# Designing a minibinder against a LacI-type HTH domain-containing protein

The target is an HTH lacI-type domain-containing protein from Streptococcus.

Target sequence: MTNIREIAKLSGYSVSNVSRVLNNHPYVSDEAREKILQIVRELDYTPNLVAKELSLGNTYKVGVVIPHVRHTYFTKLINGMLDQAQRSAYNLLLLPSQYDKELELQYLEQLRGQAFDHLIFTSRSIGLETIASYAKYGNIVCLETVNHSQLSSVYVDRKPACREAFR

Starting binder sequence: PPPELVVYDAGADPRLLLIAVIAYENYYADDDDDGGDDAEERRRLRATARALRRELEELIRQQ

Folding the sequences together gives this model.
């Protein structure tokens, strides 16, 4: 979590001085510039990315929860998502889960913490009520039938023709 | 009834729904392994996904 205020705090200089150094303005002392640039290097700060996040409020990052990254079903789905990402302003984060409920919950906590803006569950083990309780922190789409009014889904509906009523 | 690609929209960002629909379009694009028994079903599902993609792209442009 690196931003201009954190750089100012660590360097002991004002946010204004830090901004001037990052924008290469000439009337900052050599001492301030060197100290601020050293902290920027140590923190691996990327001023354009952080300035955009502060300005826009998100980076349009999409987390994709994938139980098994090597299964052809999932790899074909992922390839389609990646082709679209090349033509648009979003980034995919591939989130392997192995149907581990604790790991799926950690990804939901990352949505709450704004590590990404949206989640796609290609499949899941965790309960739908749990997923739904995180929908207020960002958009969630499931690639399966969901029985929950607050969760969006995209899926193939394979209705049995004559035996459905028996269950 | 034949399988159907369904979008259930509970208020999700159409860009996210678009990503999901394109995933299915790509899944059904490959004919080489399934050319025998389910080729018509796969072509129909792919065509449905492409139609949904166009609709979502138009909604995004209108925003």
């Amino acid at each position: 979590m690196t931003n201009i205020r954190e750089i100012a705090k660590l360097s002991g200089y004002s946010v204004s001085n830090v901004s001037r150094v990052l924008n290469n303005h000439p009337y900052v002392s050599d001492e301030a510039r060197e100290k601020i640039l050293q902290i920027v290097r140590e923190l691996d700060y990327t001023p354009n990315l952080v300035a955009k996040e502060l300005s826009l409020g998100n980076t349009y990052k999409v987390g994709v929860v994938i139980p098994h990254v090597r299964h052809t079903y999932f790899t074909k789905l992922i390839n389609g998502m990646l082709d679209q990402a090349q033509r648009s302003a979003y980034n995919l984060l591939l989130l392997p889960s192995q149907y581990d409920k604790e790991l799926e919950l950690q990804y939901l906590e990352q949505l709450r913490g704004q590590a990404f803006d949206h989640l796609i569950f290609t499949s899941r083990s965790i309960g739908l009520e749990t997923i739904a309780s995180y929908a207020k922190y960002g958009n969630i789409v499931c690639l399966e039938t969901v029985n929950h009014s607050q969760l969006s889904s995209v899926y193939v509906d394979r209705k049995p023709a004559c035996r459905e009523a028996f269950r | 009834p034949p399988p159907e690609l369904v979008v259930y929209d509970a208020g999700a960002d159409p860009r996210l729904l678009l990503i999901a629909v394109i995933a299915y379009e790509n899944y059904y694009a490959d004919d080489d392994d399934d050319g025998g028994d389910d080729a018509e079903e796969r072509r129909r599902l792919r065509a449905t996904a492409r139609a949904l993609r166009r609709e979502l792209e138009e909604l995004i442009r209108q925003q």

Every structure and every binding effect described here comes from computation; none has been measured in a laboratory.

## Strand 1 and the start of helix 1

Step 1. The binder's L5, on strand 1, touches the target's Y155, and its A10, in the next loop, sits against the target's Q150 and L151. What happens with L5Y and A10H together?

Result: the pair is predicted to impair binding strongly, so the starting design remains the template. Y5 leaves the target's Y155 for V156. The H10 side chain gains hydrogen bonds to the backbone of the target's S149 and L151, while the residue's own backbone bond to S152 survives. These contacts don't explain so large a loss.

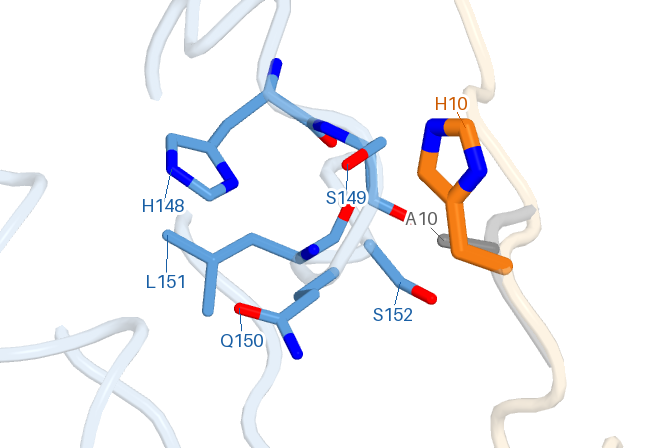
Close-up of A10H, with the old side chain gray, the new one orange and the target's H148, S149, Q150, L151 and S152 blue. Here and below, any dashes link polar atoms that lie close in one sampled model; a bond that most other predictions lack is treated as absent in the text.

Step 2. Do L5F, L16V, L17H and Y27F suit the interface? In the template, the binder's L16 and L17, on helix 1, both meet the target's V141, and Y27 lies against Y73 and K76.

Result: binding is predicted to be much impaired, and the template stands. V16 keeps the target's H118, I120 and V141 but loses N139 and I140; H17 loses V141. F5 shifts to V156, while F27 keeps its old contacts and adds L77. A likely reason is that a smaller V16 and a polar H17 fill this largely nonpolar area less well, though four mutations share the result.

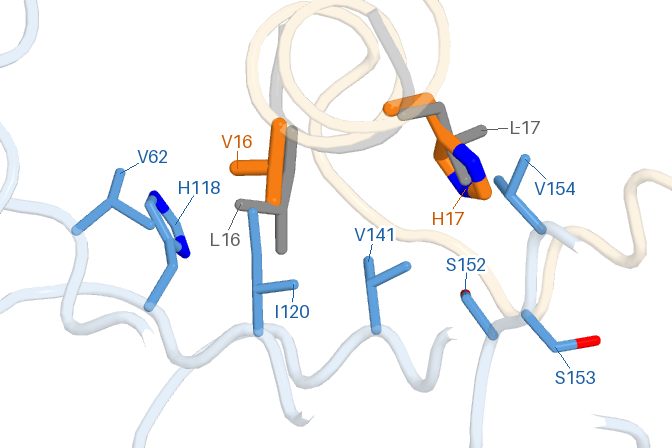
Close-up of L16V and L17H near the target's V62, H118, I120, V141, S152, S153 and V154.

Step 3. Can position 5 be smaller? L5V is tried with R15T, at a helix 1 position that has only marginal contact with the target's Y60.

Result: the two mutations are predicted to leave binding about unchanged, and the template is kept. V5 makes only slight contact with the target's V154, Y155 and V156, while T15 now touches Y90. Perhaps V5 is tolerated because it stays nonpolar, but the pairing leaves that unproven.

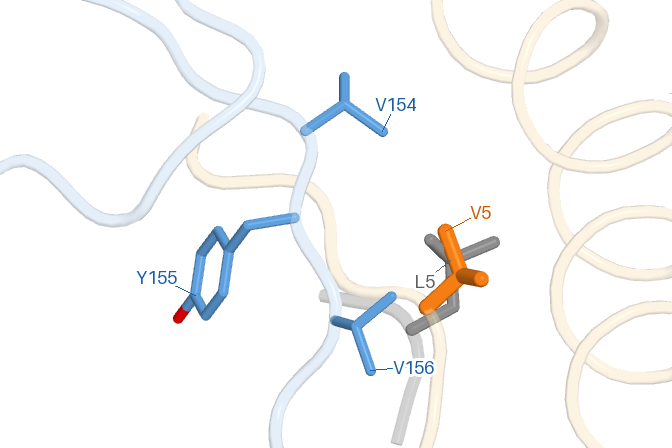
Close-up of L5V beside the target's V154, Y155 and V156.

## Along helix 1

Step 4. What do L18P and D30L do? The binder's L18 rests on the target's Q84, and D30, in the loop after the helix, forms a salt bridge with K76.

Result: together they are predicted to impair binding, so the template does not change. P18 still reaches the target's Q84, but L30 has no lasting contact with the target. Losing a negative charge opposite the positive K76 is a plausible cause; L18P may contribute too.

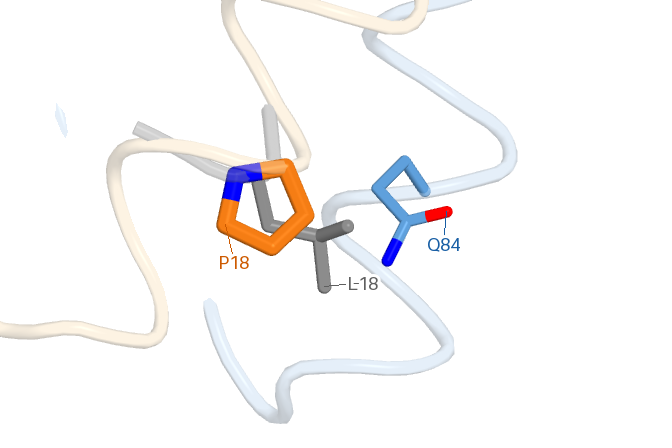
Close-up of L18P and the target's Q84.

Step 5. Is V6A plus Y24F an acceptable trade? The binder's V6 touches the target's Y155 and pairs with it backbone to backbone. Y24 lies among L77, L143, V154, Y155 and V156, with side-chain hydrogen bonds to the backbone of L143 and V154.

Result: this pair is predicted to improve binding and becomes the new template. A6 keeps both its contact and its backbone pairing with the target's Y155. F24 gives up the two hydrogen bonds and the contacts with Y155 and V156, but keeps L77, L143 and V154. The contacts alone would not forecast a gain, and neither mutation can claim it.

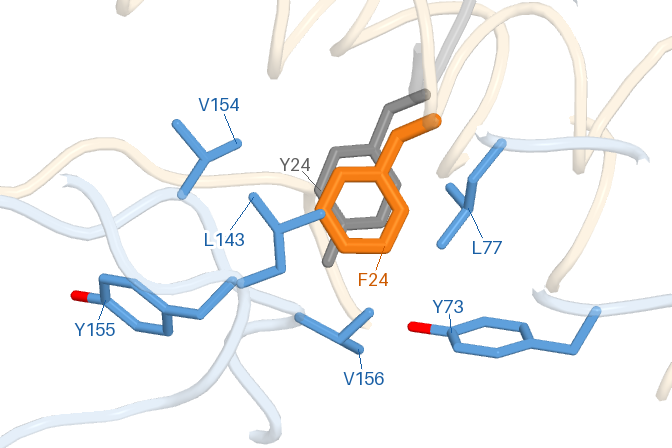
Close-up of Y24F among the target's Y73, L77, L143, V154, Y155 and V156.

## The loops and position 8

Step 6. Would a charge help at position 3? P3D is combined with D13L. The binder's P3 touches the target's V156 and R158; D13 touches H118 and has a backbone hydrogen bond to N139.

Result: binding is predicted to be impaired, and the template stays. D3 gains a salt bridge with the target's R158 and a side-chain hydrogen bond to the backbone of K159, and L13 keeps both of D13's contacts. On contacts alone this looks like a gain, so the loss is unexplained.

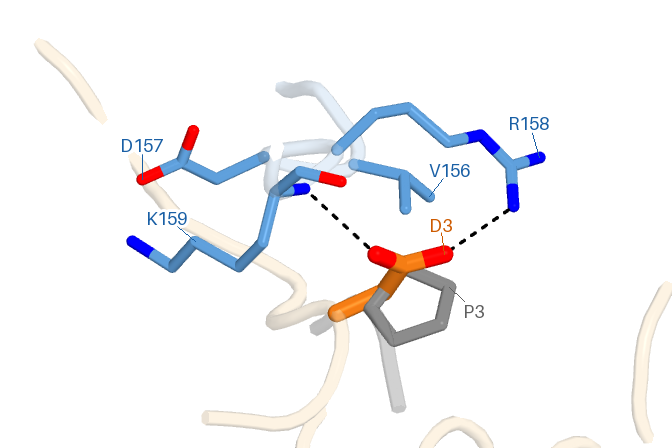
Close-up of P3D by the target's V156, D157, R158 and K159.

Step 7. Does the binder need the hydroxyl of Y8? Y8F is made alongside V21A. Y8 lies against the target's S149 and L151 and pairs with S153 through its backbone; V21, on helix 1, touches V154.

Result: the double mutant is predicted to impair binding, leaving the template in place. F8 retains all of Y8's listed contacts, whereas A21 has only a trace of contact with the target's V154. The smaller A21 may therefore account for some of the loss, but the step can't separate the two.

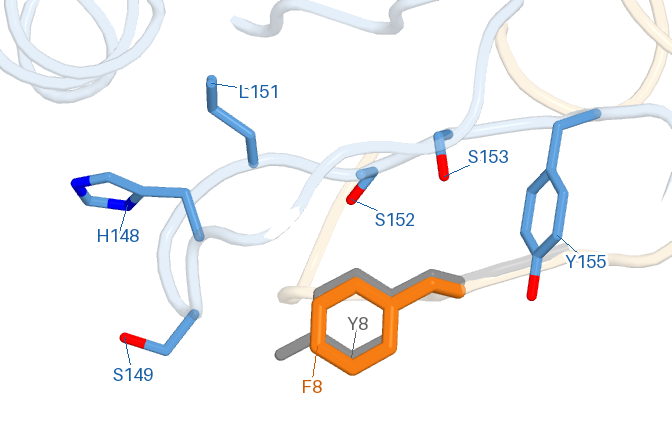
Close-up of Y8F near the target's H148, S149, L151, S152, S153 and Y155.

Step 8. Can the L16 site take a charge? L16E is paired with A12R. The binder's L16 touches the target's V62, H118, I120, N139 and V141; A12, in the loop before it, has only slight contact.

Result: a large impairment is predicted, and the template is retained. E16 forms hydrogen bonds with the target's H118 and with the backbone of L119 and V141, yet loses V62. R12 finds no stable partner. The likely problem is a negative charge placed among nonpolar side chains, with A12R as a possible accomplice.

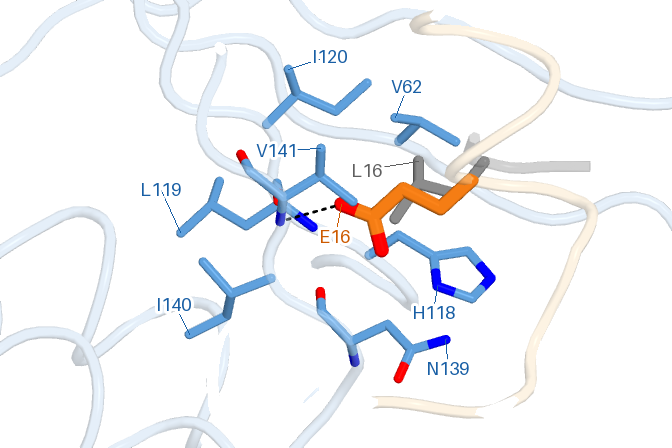
Close-up of L16E with the target's V62, H118, L119, I120, N139, I140 and V141.

Step 9. What if position 8 becomes long and charged? Y8R comes with I22V, D33P and R44S. The binder's I22 touches the target's G80 and Q84; D33 and R44 have no stable target contact.

Result: the set is predicted to improve binding, and it becomes the new template. R8 swaps the target's S149 and L151 for side-chain hydrogen bonds to N147 and the backbone of V146, while its own backbone still pairs with S153. V22 keeps I22's contacts, and P33 and S44 remain clear of the target. A polar, charged side chain plausibly suits this polar loop, but the other three mutations may share the credit.

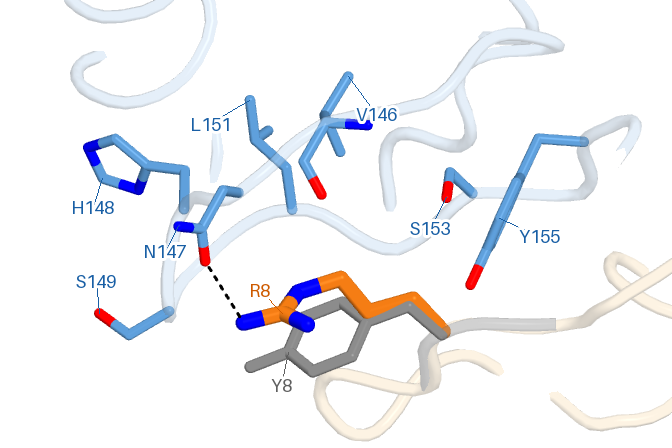
Close-up of Y8R by the target's V146, N147, H148, S149, L151, S153 and Y155.

## Position 23 and the strand beside Y155

Step 10. Is there room for more bulk? The mutations are P3R, L5I, V21L and A23H. The binder's A23, on helix 1, fits against the target's L77 and M81.

Result: they are predicted to impair binding badly, so the template holds. H23 trades the target's L77 for L143, and R3 brings its positive charge near R158. The binder's N26 also loses its side-chain hydrogen bond to the backbone of K76. The larger, more polar H23 is one probable cause among several.

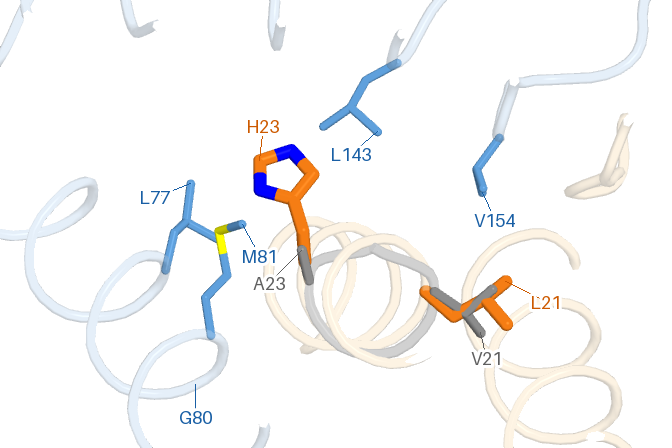
Close-up of A23H and V21L near the target's L77, G80, M81, L143 and V154.

Step 11. Can position 6 shrink further while position 23 grows? The mutations are A6G and A23V.

Result: binding is predicted to be greatly impaired, and the template is unchanged. G6 keeps its backbone pairing with the target's Y155 but loses the side-chain contact. V23 still touches L77 and M81, although the neighboring F24 loses L77. Glycine's lack of a side chain may matter here; A23V may as well.

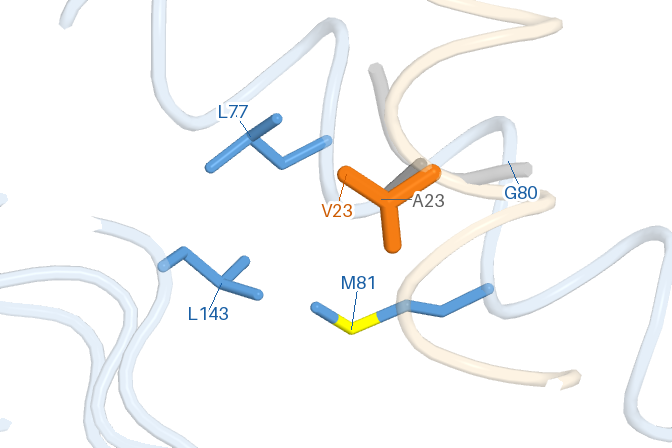
Close-up of A23V against the target's L77, G80, M81 and L143.

Step 12. How does a large aromatic fare at position 6? A6Y is joined by L5M, A23P and L45A. The binder's L45, on helix 2, touches the target's V156.

Result: the combination is predicted to be far worse for binding, and the template survives. Y6 moves to the target's T145, V146 and S153, adding a side-chain hydrogen bond to the backbone of V146 but leaving the side chain of Y155. A45 all but loses V156, and N26 again loses its bond to K76. Tyrosine's size probably forces the move, but blame can't be divided.

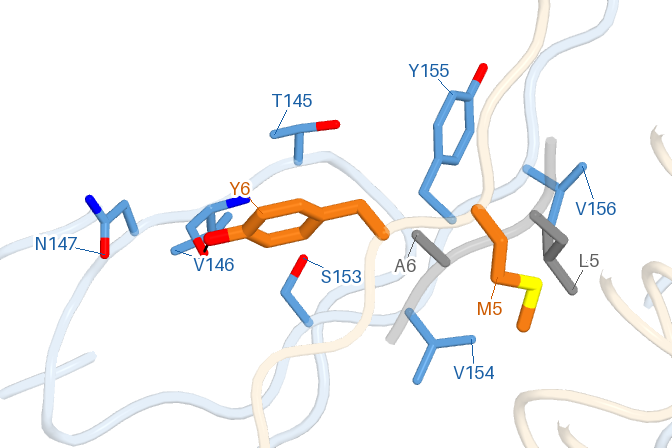
Close-up of A6Y and L5M near the target's T145, V146, N147, S153, V154, Y155 and V156.

## The Q84 edge and its surroundings

Step 13. Do small changes in shape matter in L18I and E41D? The binder's E41, on helix 2, forms a salt bridge with the target's R158.

Result: binding is predicted to stay about level, and the template is not replaced. I18 still rests on the target's Q84. The shorter D41 loses the salt bridge, which suggests that this charge pair adds little in the model.

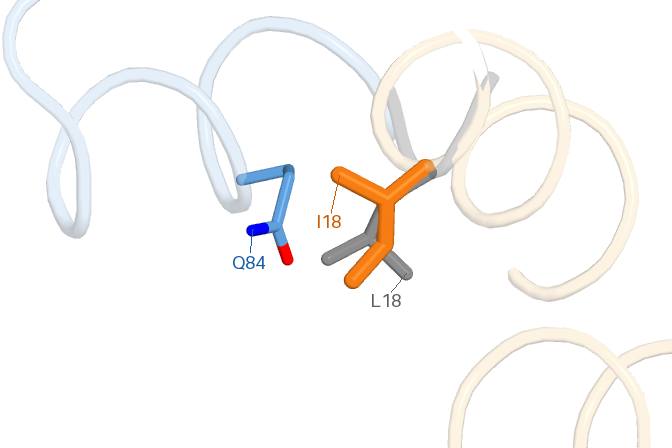
Close-up of L18I and the target's Q84.

Step 14. Are other nonpolar swaps accepted? V7L and V22M are tested on strand 1 and helix 1.

Result: no clear change in binding is predicted, so the template carries on. L7 settles more fully against the target's V154 than V7 did; M22 keeps Q84 but loses G80. Similar nonpolar character may explain the tolerance.

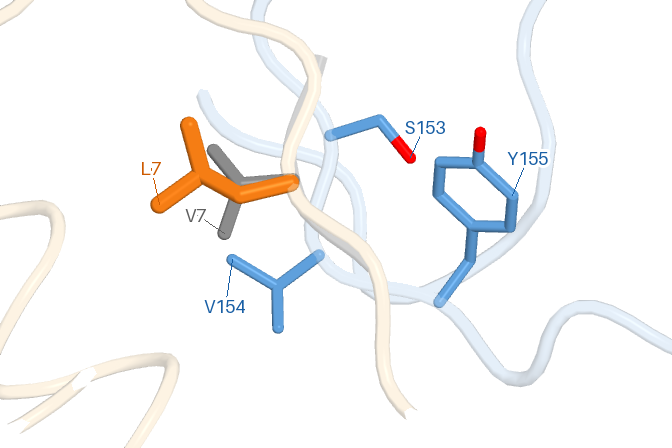
Close-up of V7L beside the target's S153, V154 and Y155.

Step 15. Can this face carry larger side chains? The mutations are D13Y, L16F, L18M and A20T. The binder's A20, on helix 1, touches the target's V154.

Result: the group is predicted to impair binding, and the template remains. F16 preserves L16's contacts, M18 stays on the target's Q84, and Y13 adds H118. T20 reaches I120, V141 and L143 as well as V154, while V21 loses V154 and Y28 loses V156. Threonine's polar group among nonpolar neighbors is a possible cost.

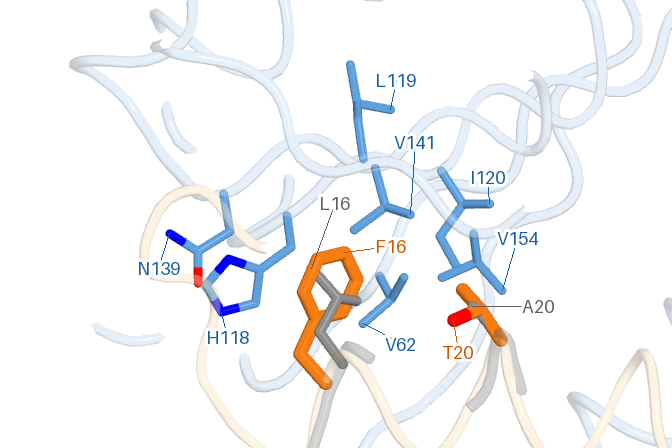
Close-up of L16F and A20T near the target's V62, H118, L119, I120, N139, V141 and V154.

## Strand and helix together

Step 16. What follows from L5H, A12L, A23I and E41R? In the template these positions meet the target's V154, N139, L77 with M81, and R158, respectively.

Result: a severe impairment is predicted, and the template is kept. The model gives no trustworthy placement for this variant, so its new contacts can't be read. E41R does put a positive charge where the template faces the positive R158, a plausible part of the trouble.

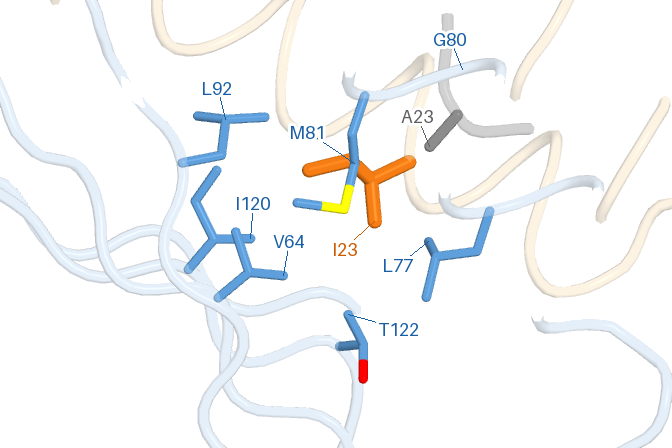
Close-up of A23I with the target's V64, L77, G80, M81, L92, I120 and T122.

Step 17. Does valine work again at position 6? A6V is combined with L17V.

Result: binding is predicted to be impaired, and the template stays. V6 keeps its pairing and contact with the target's Y155 and adds D157. V17 loses V141, probably because it is smaller than leucine, so A6V can't be judged alone.

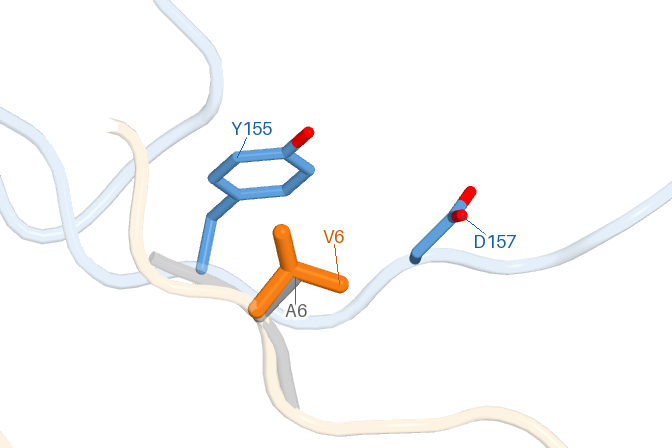
Close-up of A6V by the target's Y155 and D157.

## The overall best design

The best design is the template from step 9, carrying V6A, Y8R, I22V, Y24F, D33P and R44S. It is predicted to bind better than the starting design.

Final binder sequence: PPPELAVRDAGADPRLLLIAVVAFENYYADDDPDGGDDAEERRSLRATARALRRELEELIRQQ

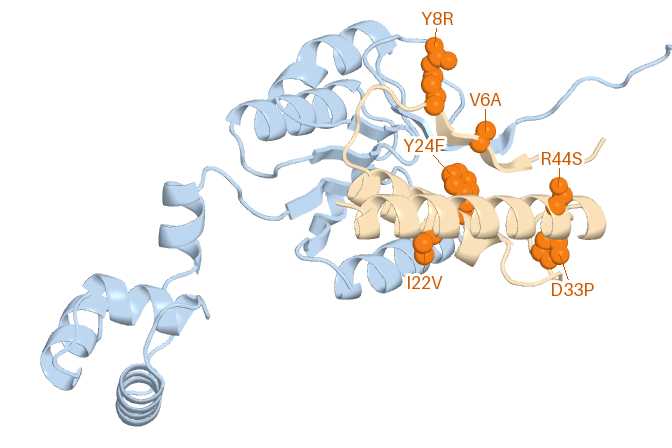
The whole final complex, with the target pale blue, the binder pale orange and the side chains that differ from the start shown as orange spheres.

## What this target wants from a binder

The predictions favor a strand that pairs through its backbone with the target's S153, Y155 and D157, backed by a mostly nonpolar helix. At position 6, alanine is the best choice seen; glycine, tyrosine and valine all appear in weaker designs. At position 5, valine looks tolerable, while larger aromatics, isoleucine, methionine and histidine occur only in losing sets. At position 8, arginine suits the polar loop at V146 and N147.

On the helix, keep leucine at 16 and 17, facing the target's V141 region. Avoid charge at 16 especially. Keep alanine at 23, against L77 and M81: histidine, valine, proline and isoleucine all come with large losses. Phenylalanine at 24 belongs to an improved pair, and N26 is worth keeping for its bond to K76.

Position 18 seems to accept isoleucine, and positions 7 and 22 accept other nonpolar side chains. Proline at 3 and aspartate at 30 are the safer choices. Most of these lessons come from combined mutations, so they are leads to test one at a time. Extra hydrogen bonds or salt bridges alone did not ensure a better prediction.